Changes to an antibody Fv against an AlpA family phage regulatory protein

The target was the AlpA family phage regulatory protein from Sphaerotilus, shown here as a sequence that may be one domain of it: MVSNTHPQATATPAPAEAKPDRLIRLAEVETLTGLKKSSLYNLLRAGKFVKPVRLSSRCTAWSYAAVQAWIQARITEAEAQQ
The starting binder was an antibody Fv, with its heavy chain (HC) and light chain (LC): VH: EVQLQQSGPELVKPGASVKMSCKASGYMFLVHPMHWVKQKPGQGLEWIGYIRILYEETKYNEKFKGKATLTSDKSSSTAYMELSSLTSEDSAVYYCARGLAFDYWGQGTLVTVSA VL: DIVMTQSPATLSVTPGDRVSLSCRASQSVDKRLHWYRQKSHESPRLLIKYATRRDSGIPSRFSGSGSGSDFTLSINSVEPEDVGVYYCQNTYSEPLTFGSGTKLEIK

Predicted starting complex, target first:
């Protein structure tokens, strides 16, 4: 469990260090999030999911780093409710 | 180590605008909202608004709509606040603070609006 | 807007004293109430989040209690370094309002 409240001697990783990002397609997004296409697109229409990168008229992808950040934000929000 | 490093003090004239920065490090910038807080000398704290960086969503205290504009740059992990049409009432220290419970704060940016 | 009323405005104490600072919300904020200390010429520091949870690195002499609209920050043995202004903050609803502060002084 990652806590967002450690102002000094923290064990929090330094995720701001740039690891190379990569583009991922819908199937991998579904695997990472555990959500199906319809749920992801409902969230996207509501402005509650990562905006995709349109590579062509028929090729849509997402930033892996942004999808991971979205997942962590959901976990953080759930922990704040307890 | 989580750190929020704010830009240096600003001395500006009435009617001008100023844009200050808050550079984040030591955490996933996109995960946490960034809030901005005003403190006039010798006075309390007043919430200006936030930006949820992942969604590019801003919310403002009604008192600061039209005064403050919040933006961010994901590639540099930096949040910005621009204050417009400055008056002496805008002279204050401005803080950035992250998260749902403001667990980390920048060191503050002093803005002095001189007549 | 939810008004956060803090009392007393100033508290003068001797090191070692037990003190309690009050924060009352004009309507329920559930447990979305946070406490900060601001030392002179410094930015605020989170002490207690969600009414009762100490932030990491905060000494155990600090504790928070309450829910709904009445909240208390307690310091069971004040130390000289605790001088500063203490703020409570609502994050239940926007705008995210702060109380006017309690100034803690050492005699």
């Amino acid at each position: 469990m990652v806590s967002n409240t450690h102002p000094q001697a923290t064990a929090t990783p330094a995720p701001a260090e740039a690891k190379p990002d990569r583009l991922i397609r819908l199937a991998e997004v579904e695997t990472l999030t555990g959500l199906k296409k319809s749920s992801l697109y409902n969230l996207l229409r509501a402005g509650k999911f990562v905006k995709p990168v349109r590579l062509s008229s028929r090729c849509t992808a997402w930033s892996y780093a942004a999808v991971q950040a979205w997942i962590q934000a959901r976990i953080t929000e759930a922990e704040a409710q307890q | 180590e989580v750190q929020l490093q704010q830009s240096g003090p600003e001395l500006v004239k009435p009617g001008a605008s100023v844009k200050m920065s808050c550079k984040a490090s030591g955490y996933m910038f996109l995960v946490h909202p960034m809030h901005w807080v005003k403190q006039k000398p010798g006075q309390g704290l007043e919430w200006i608004g936030y930006i949820r960086i992942l969604y590019e969503e801003t919310k403002y205290n009604e008192k600061f709509k039209g005064k403050a504009t919040l933006t961010s740059d994901k590639s540099s992990s930096t949040a910005y606040m621009e204050l417009s049409s400055l008056t002496s009432e805008d002279s204050a220290v401005y803080y950035c603070a992250r998260g749902l419970a403001f667990d980390y704060w920048g060191q503050g940016t002093l803005v002095t609006v001189s007549a | 807007d939810i008004v956060m009323t803090q009392s007393p405005a100033t508290l003068s104490v001797t090191p070692g004293d037990r003190v309690s600072l009050s924060c009352r919300a004009s309507q329920s904020v559930d447990k979305r109430l946070h406490w900060y200390r601001q030392k002179s010429h410094e930015s605020p520091r989170l002490l207690i989040k969600y009414a009762t949870r100490r932030d990491s690195g905060i000494p155990s002499r600090f504790s928070g209690s309450g829910s709904g609209s009445d909240f208390t920050l307690s310091i069971n043995s004040v130390e000289p370094e605790d001088v500063g202004v203490y703020y409570c903050q609502n994050t239940y609803s926007e705008p995210l309002t702060f109380g006017s502060g309690t100034k803690l002084e050492i005699k």
Every structure and every outcome described here was computed, and no measured affinity stands behind any statement about binding.

The first candidate carried two changes, HC V31->P / LC Y50->E, and its predicted affinity was lower than that of the starting design, so the starting design remained the incumbent. Residues are numbered straight along each chain. HC V31 sits in the first heavy-chain loop, CDR-H1, and LC Y50 in the second light-chain loop, CDR-L2. The model could not place either version reliably on the target, so contacts cannot say which change did the harm. Proline stiffens a loop and glutamate adds a negative charge, but neither can be blamed from this result.

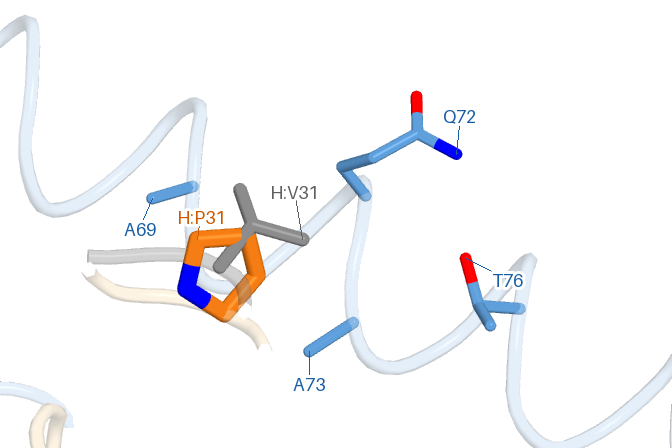
HC V31->P, with the old side chain in gray, the new one in orange and the target's A69, Q72, A73 and T76 in blue. Dashes in these pictures mark polar contacts in a single prediction; some don't hold up in repeat predictions, and the text doesn't count them.

Next came HC Y27->M / HC D103->N, which the calculation disfavored. The incumbent stayed. Y27 lies at the start of CDR-H1 and D103 in CDR-H3, the third heavy-chain loop. The first change swapped an aromatic ring for a flexible, greasy chain, and the second removed a negative charge. With no dependable placement before or after, the contacts left the drop unexplained.

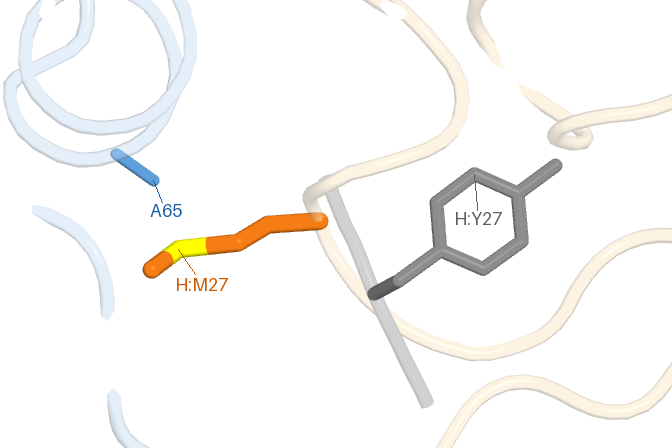
HC Y27->M, with the target's A65.

A single change followed, LC R53->F in CDR-L2, and it was predicted to be deleterious. The incumbent kept its arginine. Because nothing else was altered, the loss belongs to this substitution, which replaced a long, positively charged side chain with a flat, uncharged aromatic one. No trustworthy contacts were available at this stage to show what the arginine had been doing.

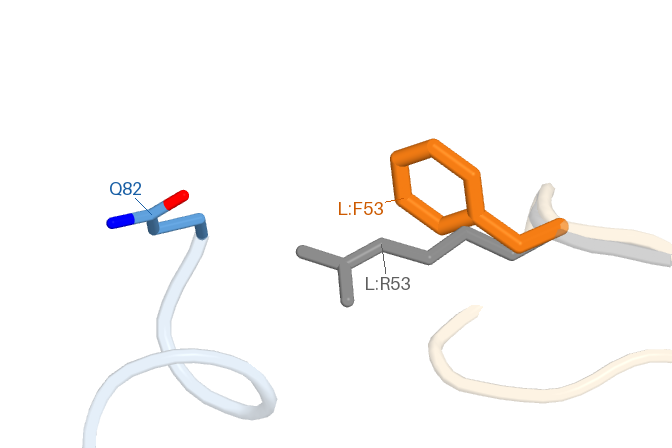
LC R53->F, with the target's Q82.

The next candidate joined HC Y27->R / HC L30->Y, both in CDR-H1, and was expected to be a weaker binder than the incumbent, which was retained. One change put a positive charge where a tyrosine had been, and the other put a larger aromatic ring in place of leucine. The poses were again too uncertain to interpret, and the two effects cannot be separated.

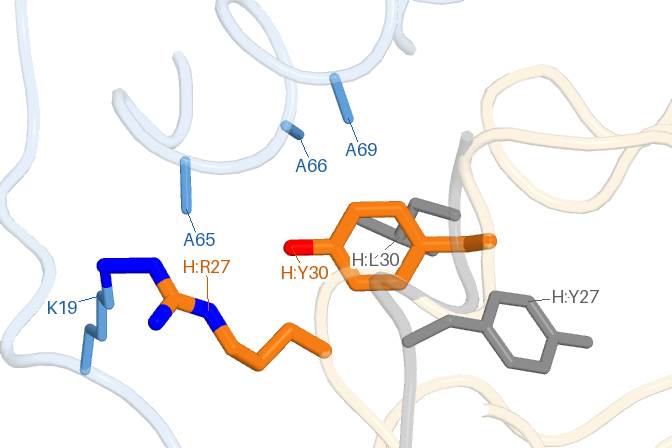
HC Y27->R / HC L30->Y, with the target's K19, A65, A66 and A69.

Then HC Y55->L / LC Y50->R were tried together. The pair was favored by the calculation and became the new incumbent, so both changes were carried forward. HC 55 is in CDR-H2, the second heavy-chain loop. Neither original tyrosine had a reliable placement, but both replacements did. HC L55 rested against the target's K48 and F49, in a loop, while the side chain of LC R50 hydrogen-bonded to the backbone of the target's A80 and Q82 and lay against Q81 and Q82, at the end of the chain. Leucine probably suits the greasy face of F49, though the gain cannot be divided between the two changes.

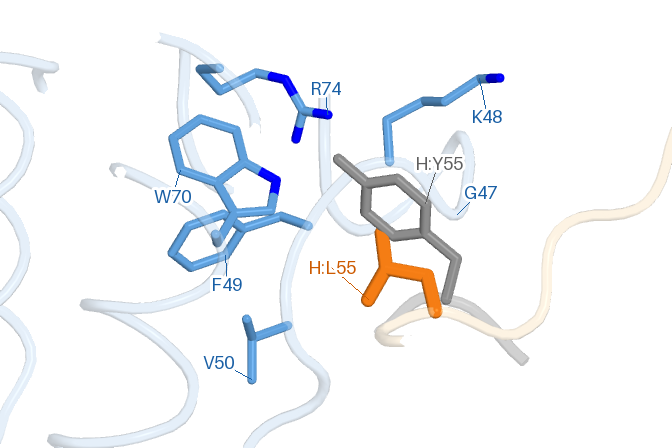
HC Y55->L, with the target's G47, K48, F49, V50, W70 and R74.

On that background, HC L30->Q / LC R32->I had a much lower predicted affinity, and the incumbent was kept. In the incumbent, HC L30 made only slight contact with the target's A69, while LC R32, in the first light-chain loop, CDR-L1, lay against the target's Q81. With both changed, neither position had a dependable contact. Losing the arginine's charge and polarity beside Q81 may have contributed, but the leucine was lost at the same time.

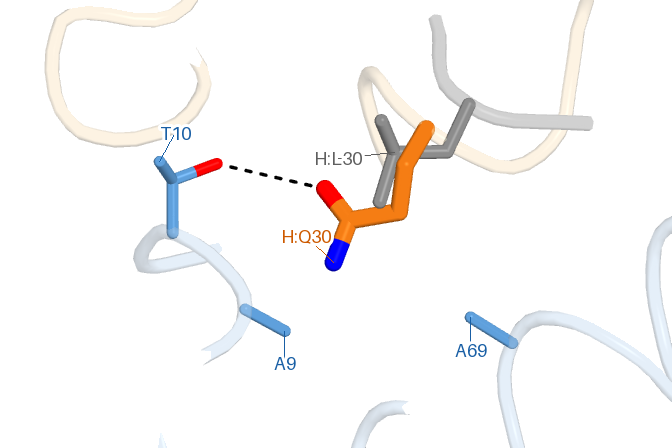
HC L30->Q, with the target's A9, T10 and A69.

The following candidate, HC L100->V / LC R50->S, was predicted to be neutral, so the incumbent was not replaced. HC L100, in CDR-H3, had touched the target's E77 and A80, and the shorter valine kept only A80. LC S50 lost the arginine's contacts with the target's last residues. The modelled pose also shifted, bringing HC H32 against the target's T76 and HC P33 against E77. Those new contacts may have offset the losses.

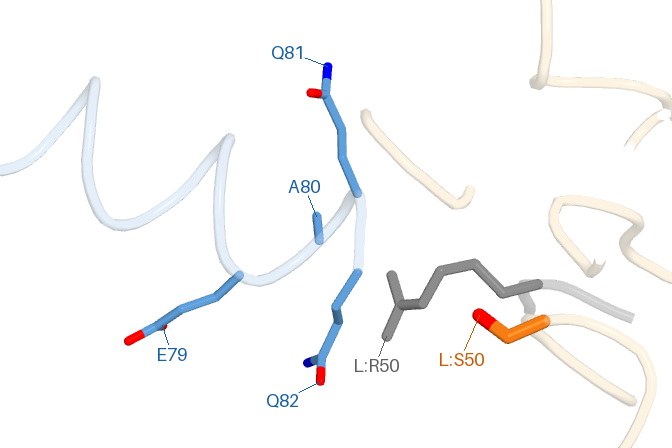
LC R50->S, with the target's E79, A80, Q81 and Q82.

Changing HC V31->M / LC R32->T was strongly disfavored by the calculation, and the incumbent stood. HC V31 had been nestled against the target's A69, Q72 and A73 on a helix, and LC R32 against Q81. Neither replacement was placed reliably. Threonine is polar but has no charge, so the arginine's charge may matter at LC 32. The methionine changed at the same time, however, and could account for some or all of the loss.

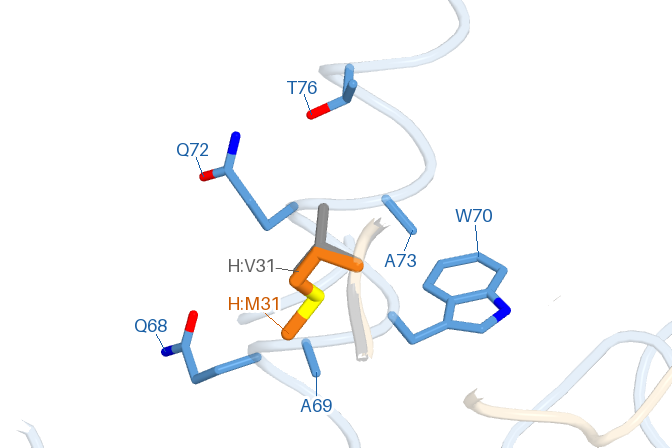
HC V31->M, with the target's Q68, A69, W70, Q72, A73 and T76.

HC R52->L / LC R53->K came next, and the candidate was expected to be a far weaker binder. The incumbent remained. HC R52, in CDR-H2, formed a salt bridge with the target's E77 even though the like-charged K48 and R74 were close by. LC R53 used its side chain to hydrogen-bond to the backbone of the target's Q82. Leucine cannot form a salt bridge, which is a likely part of the drop. Lysine kept the positive charge at LC 53, but its own effect was not isolated.

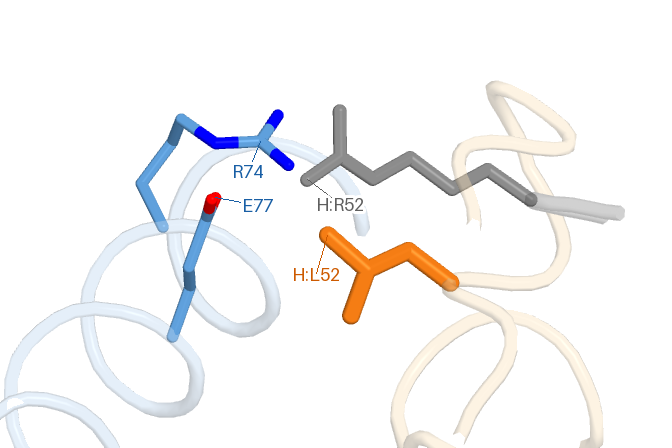
HC R52->L, with the target's R74 and E77.

The next three candidates each altered HC L100 alone. The first, HC L100->I, was predicted to be neutral, and the incumbent stayed. Isoleucine has the same number of carbons as leucine and is just as greasy, and it still met the target's E77 and A80, although the pose shifted.

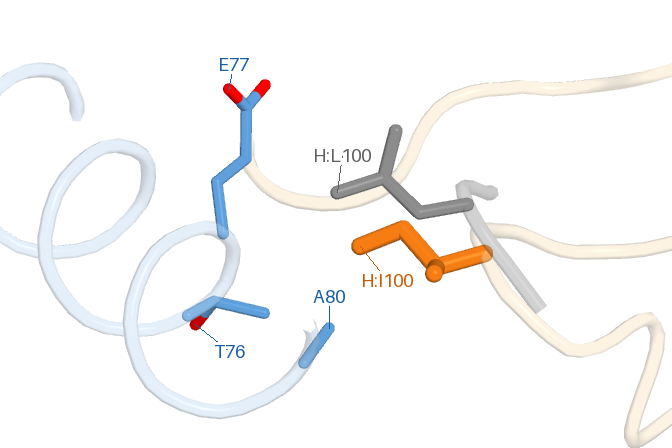
HC L100->I, with the target's T76, E77 and A80.

HC L100->V, now without a light-chain partner, also left predicted affinity essentially unchanged, and the incumbent held. Valine again gave up E77 and kept A80. Since the earlier pairing of this valine with LC R50->S was neutral too, the serine seems to have cost little there, though the pose moved in both cases.

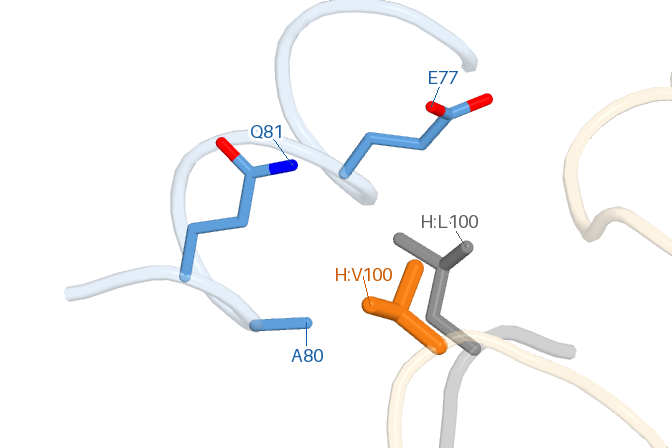
HC L100->V, with the target's E77, A80 and Q81.

With HC L100->Y, predicted affinity was much higher, and this candidate became the incumbent. The tyrosine kept the target's E77 and A80 and added T76, covering more of the same helix. The pose shifted as well, and HC L30 now rested more firmly against A69. A larger, aromatic side chain probably filled this surface better than the smaller aliphatic ones, and as the only change it can be credited with the gain.

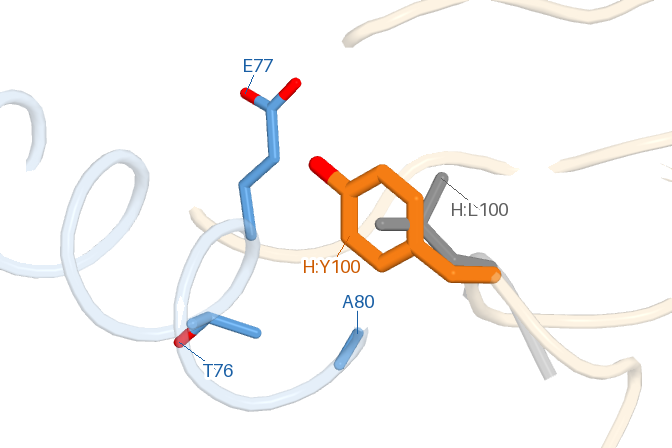
HC L100->Y, with the target's T76, E77 and A80.

HC H32->S / HC R52->H followed, and the pair was predicted to be strongly deleterious, so the incumbent was unchanged. HC H32 had only grazed the target's T76, whereas HC R52 still held its salt bridge with E77, close to R74. Histidine is shorter than arginine and mostly uncharged at neutral pH, so a weakened salt bridge is the likelier cause, though the serine cannot be ruled out.

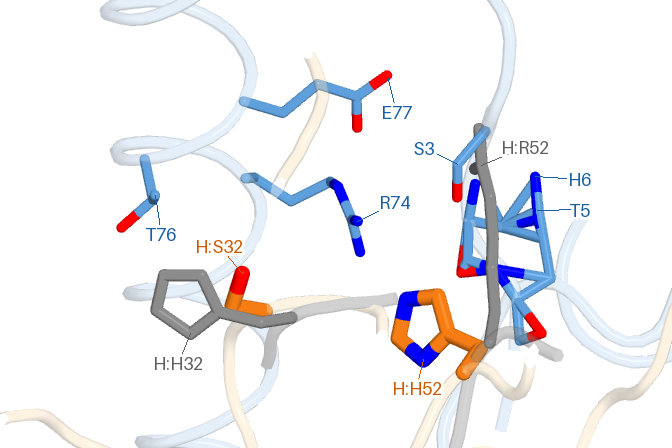
HC R52->H / HC H32->S, with the target's S3, T5, H6, R74, T76 and E77.

For HC L30->V / LC R50->E, the calculation again pointed to a far weaker binder, and the incumbent was kept. HC L30 had rested on the target's A69, and LC R50 had held the backbone of Q82 while touching Q81 and Q82. Neither new side chain had a reliable placement. Glutamate reverses the arginine's charge, which may have hurt, but the smaller valine arrived with it.

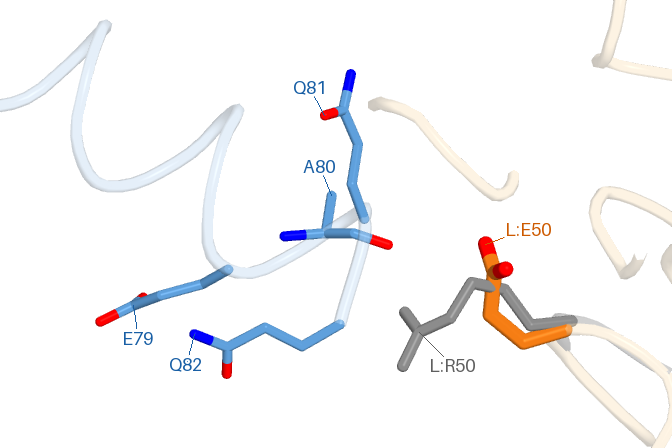
LC R50->E, with the target's E79, A80, Q81 and Q82.

HC M28->N / HC I53->P was favored by the calculation, and both changes entered a new incumbent. HC 28 is in CDR-H1 and HC 53 in CDR-H2. N28 gained a faint contact with the target's A69, while neither I53 nor P53 had a steady one. The shifted pose also cost HC V31 its contact with A73 and HC E57 its salt bridge with K48. The contacts therefore do not explain the improvement, and the two changes cannot be told apart.

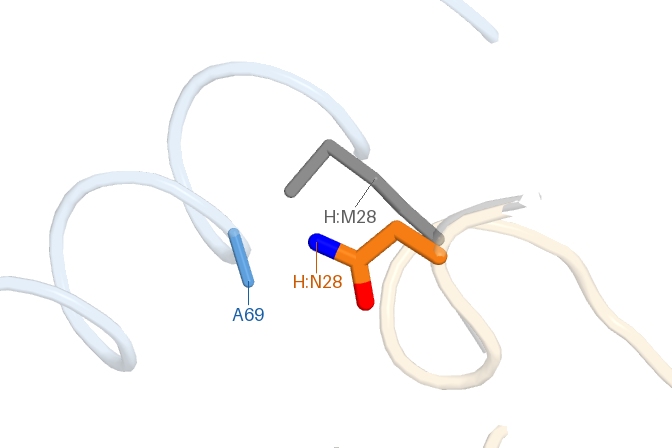
HC M28->N, with the target's A69.

After that, HC N28->V / HC Y104->H gave a lower predicted affinity, and the incumbent was left as it was. Valine lost the faint touch on the target's A69, and HC 104, in CDR-H3, had no steady target contact with either residue. The pose shifted once more. So small a lost contact hardly accounts for the drop, and the share of each change is unknown.

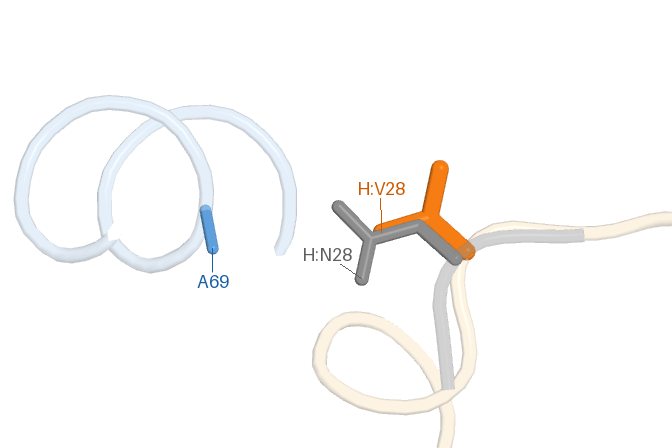
HC N28->V, with the target's A69.

That left the incumbent with HC M28->N / HC I53->P as the best design overall. It also carried HC Y55->L / LC Y50->R and HC L100->Y, and it was predicted to bind far more strongly than the starting design, with a modelled interface of moderate confidence: VH: EVQLQQSGPELVKPGASVKMSCKASGYNFLVHPMHWVKQKPGQGLEWIGYIRPLLEETKYNEKFKGKATLTSDKSSSTAYMELSSLTSEDSAVYYCARGYAFDYWGQGTLVTVSA VL: DIVMTQSPATLSVTPGDRVSLSCRASQSVDKRLHWYRQKSHESPRLLIKRATRRDSGIPSRFSGSGSGSDFTLSINSVEPEDVGVYYCQNTYSEPLTFGSGTKLEIK

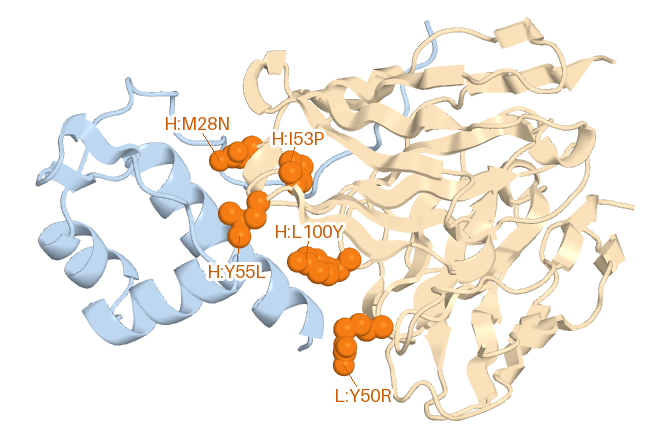
The whole complex, with the target in pale blue, the binder in pale orange and the side chains that differ from the start as orange spheres.

What the predictions favor against this target is a heavy chain that covers the helical stretch from A66 to A80 and a light chain that holds the end of the chain at Q81 and Q82. The clearest lesson is at HC 100. Valine and isoleucine matched leucine, while tyrosine, reaching T76, E77 and A80, was much better, so a large aromatic side chain is favored there.

HC 52 appears to need a positive charge facing the target's E77. Leucine and histidine both came with large predicted losses, though each had a partner change. Around A69, HC L30, V31 and L54 supply greasy contacts, with L54 also meeting A66 and W70. Every replacement tried at HC 30 and HC 31 was disfavored, always in company, so keeping leucine and valine is the cautious choice. L54 was never varied. Leucine at HC 55 suits K48 and F49, but its gain came jointly with LC R50.

On the light chain, arginines are favored at 32 and 53, beside Q81 and Q82. Phenylalanine at 53 was worse by itself, while the losses at 32 were shared with other changes. At LC 50, arginine makes good contacts but may not be essential, since serine looked tolerable on an earlier background. Glutamate there is best avoided, as both pairs containing it were disfavored. Asparagine at HC 28 and proline at HC 53 are worth keeping together, for reasons the contacts do not reveal.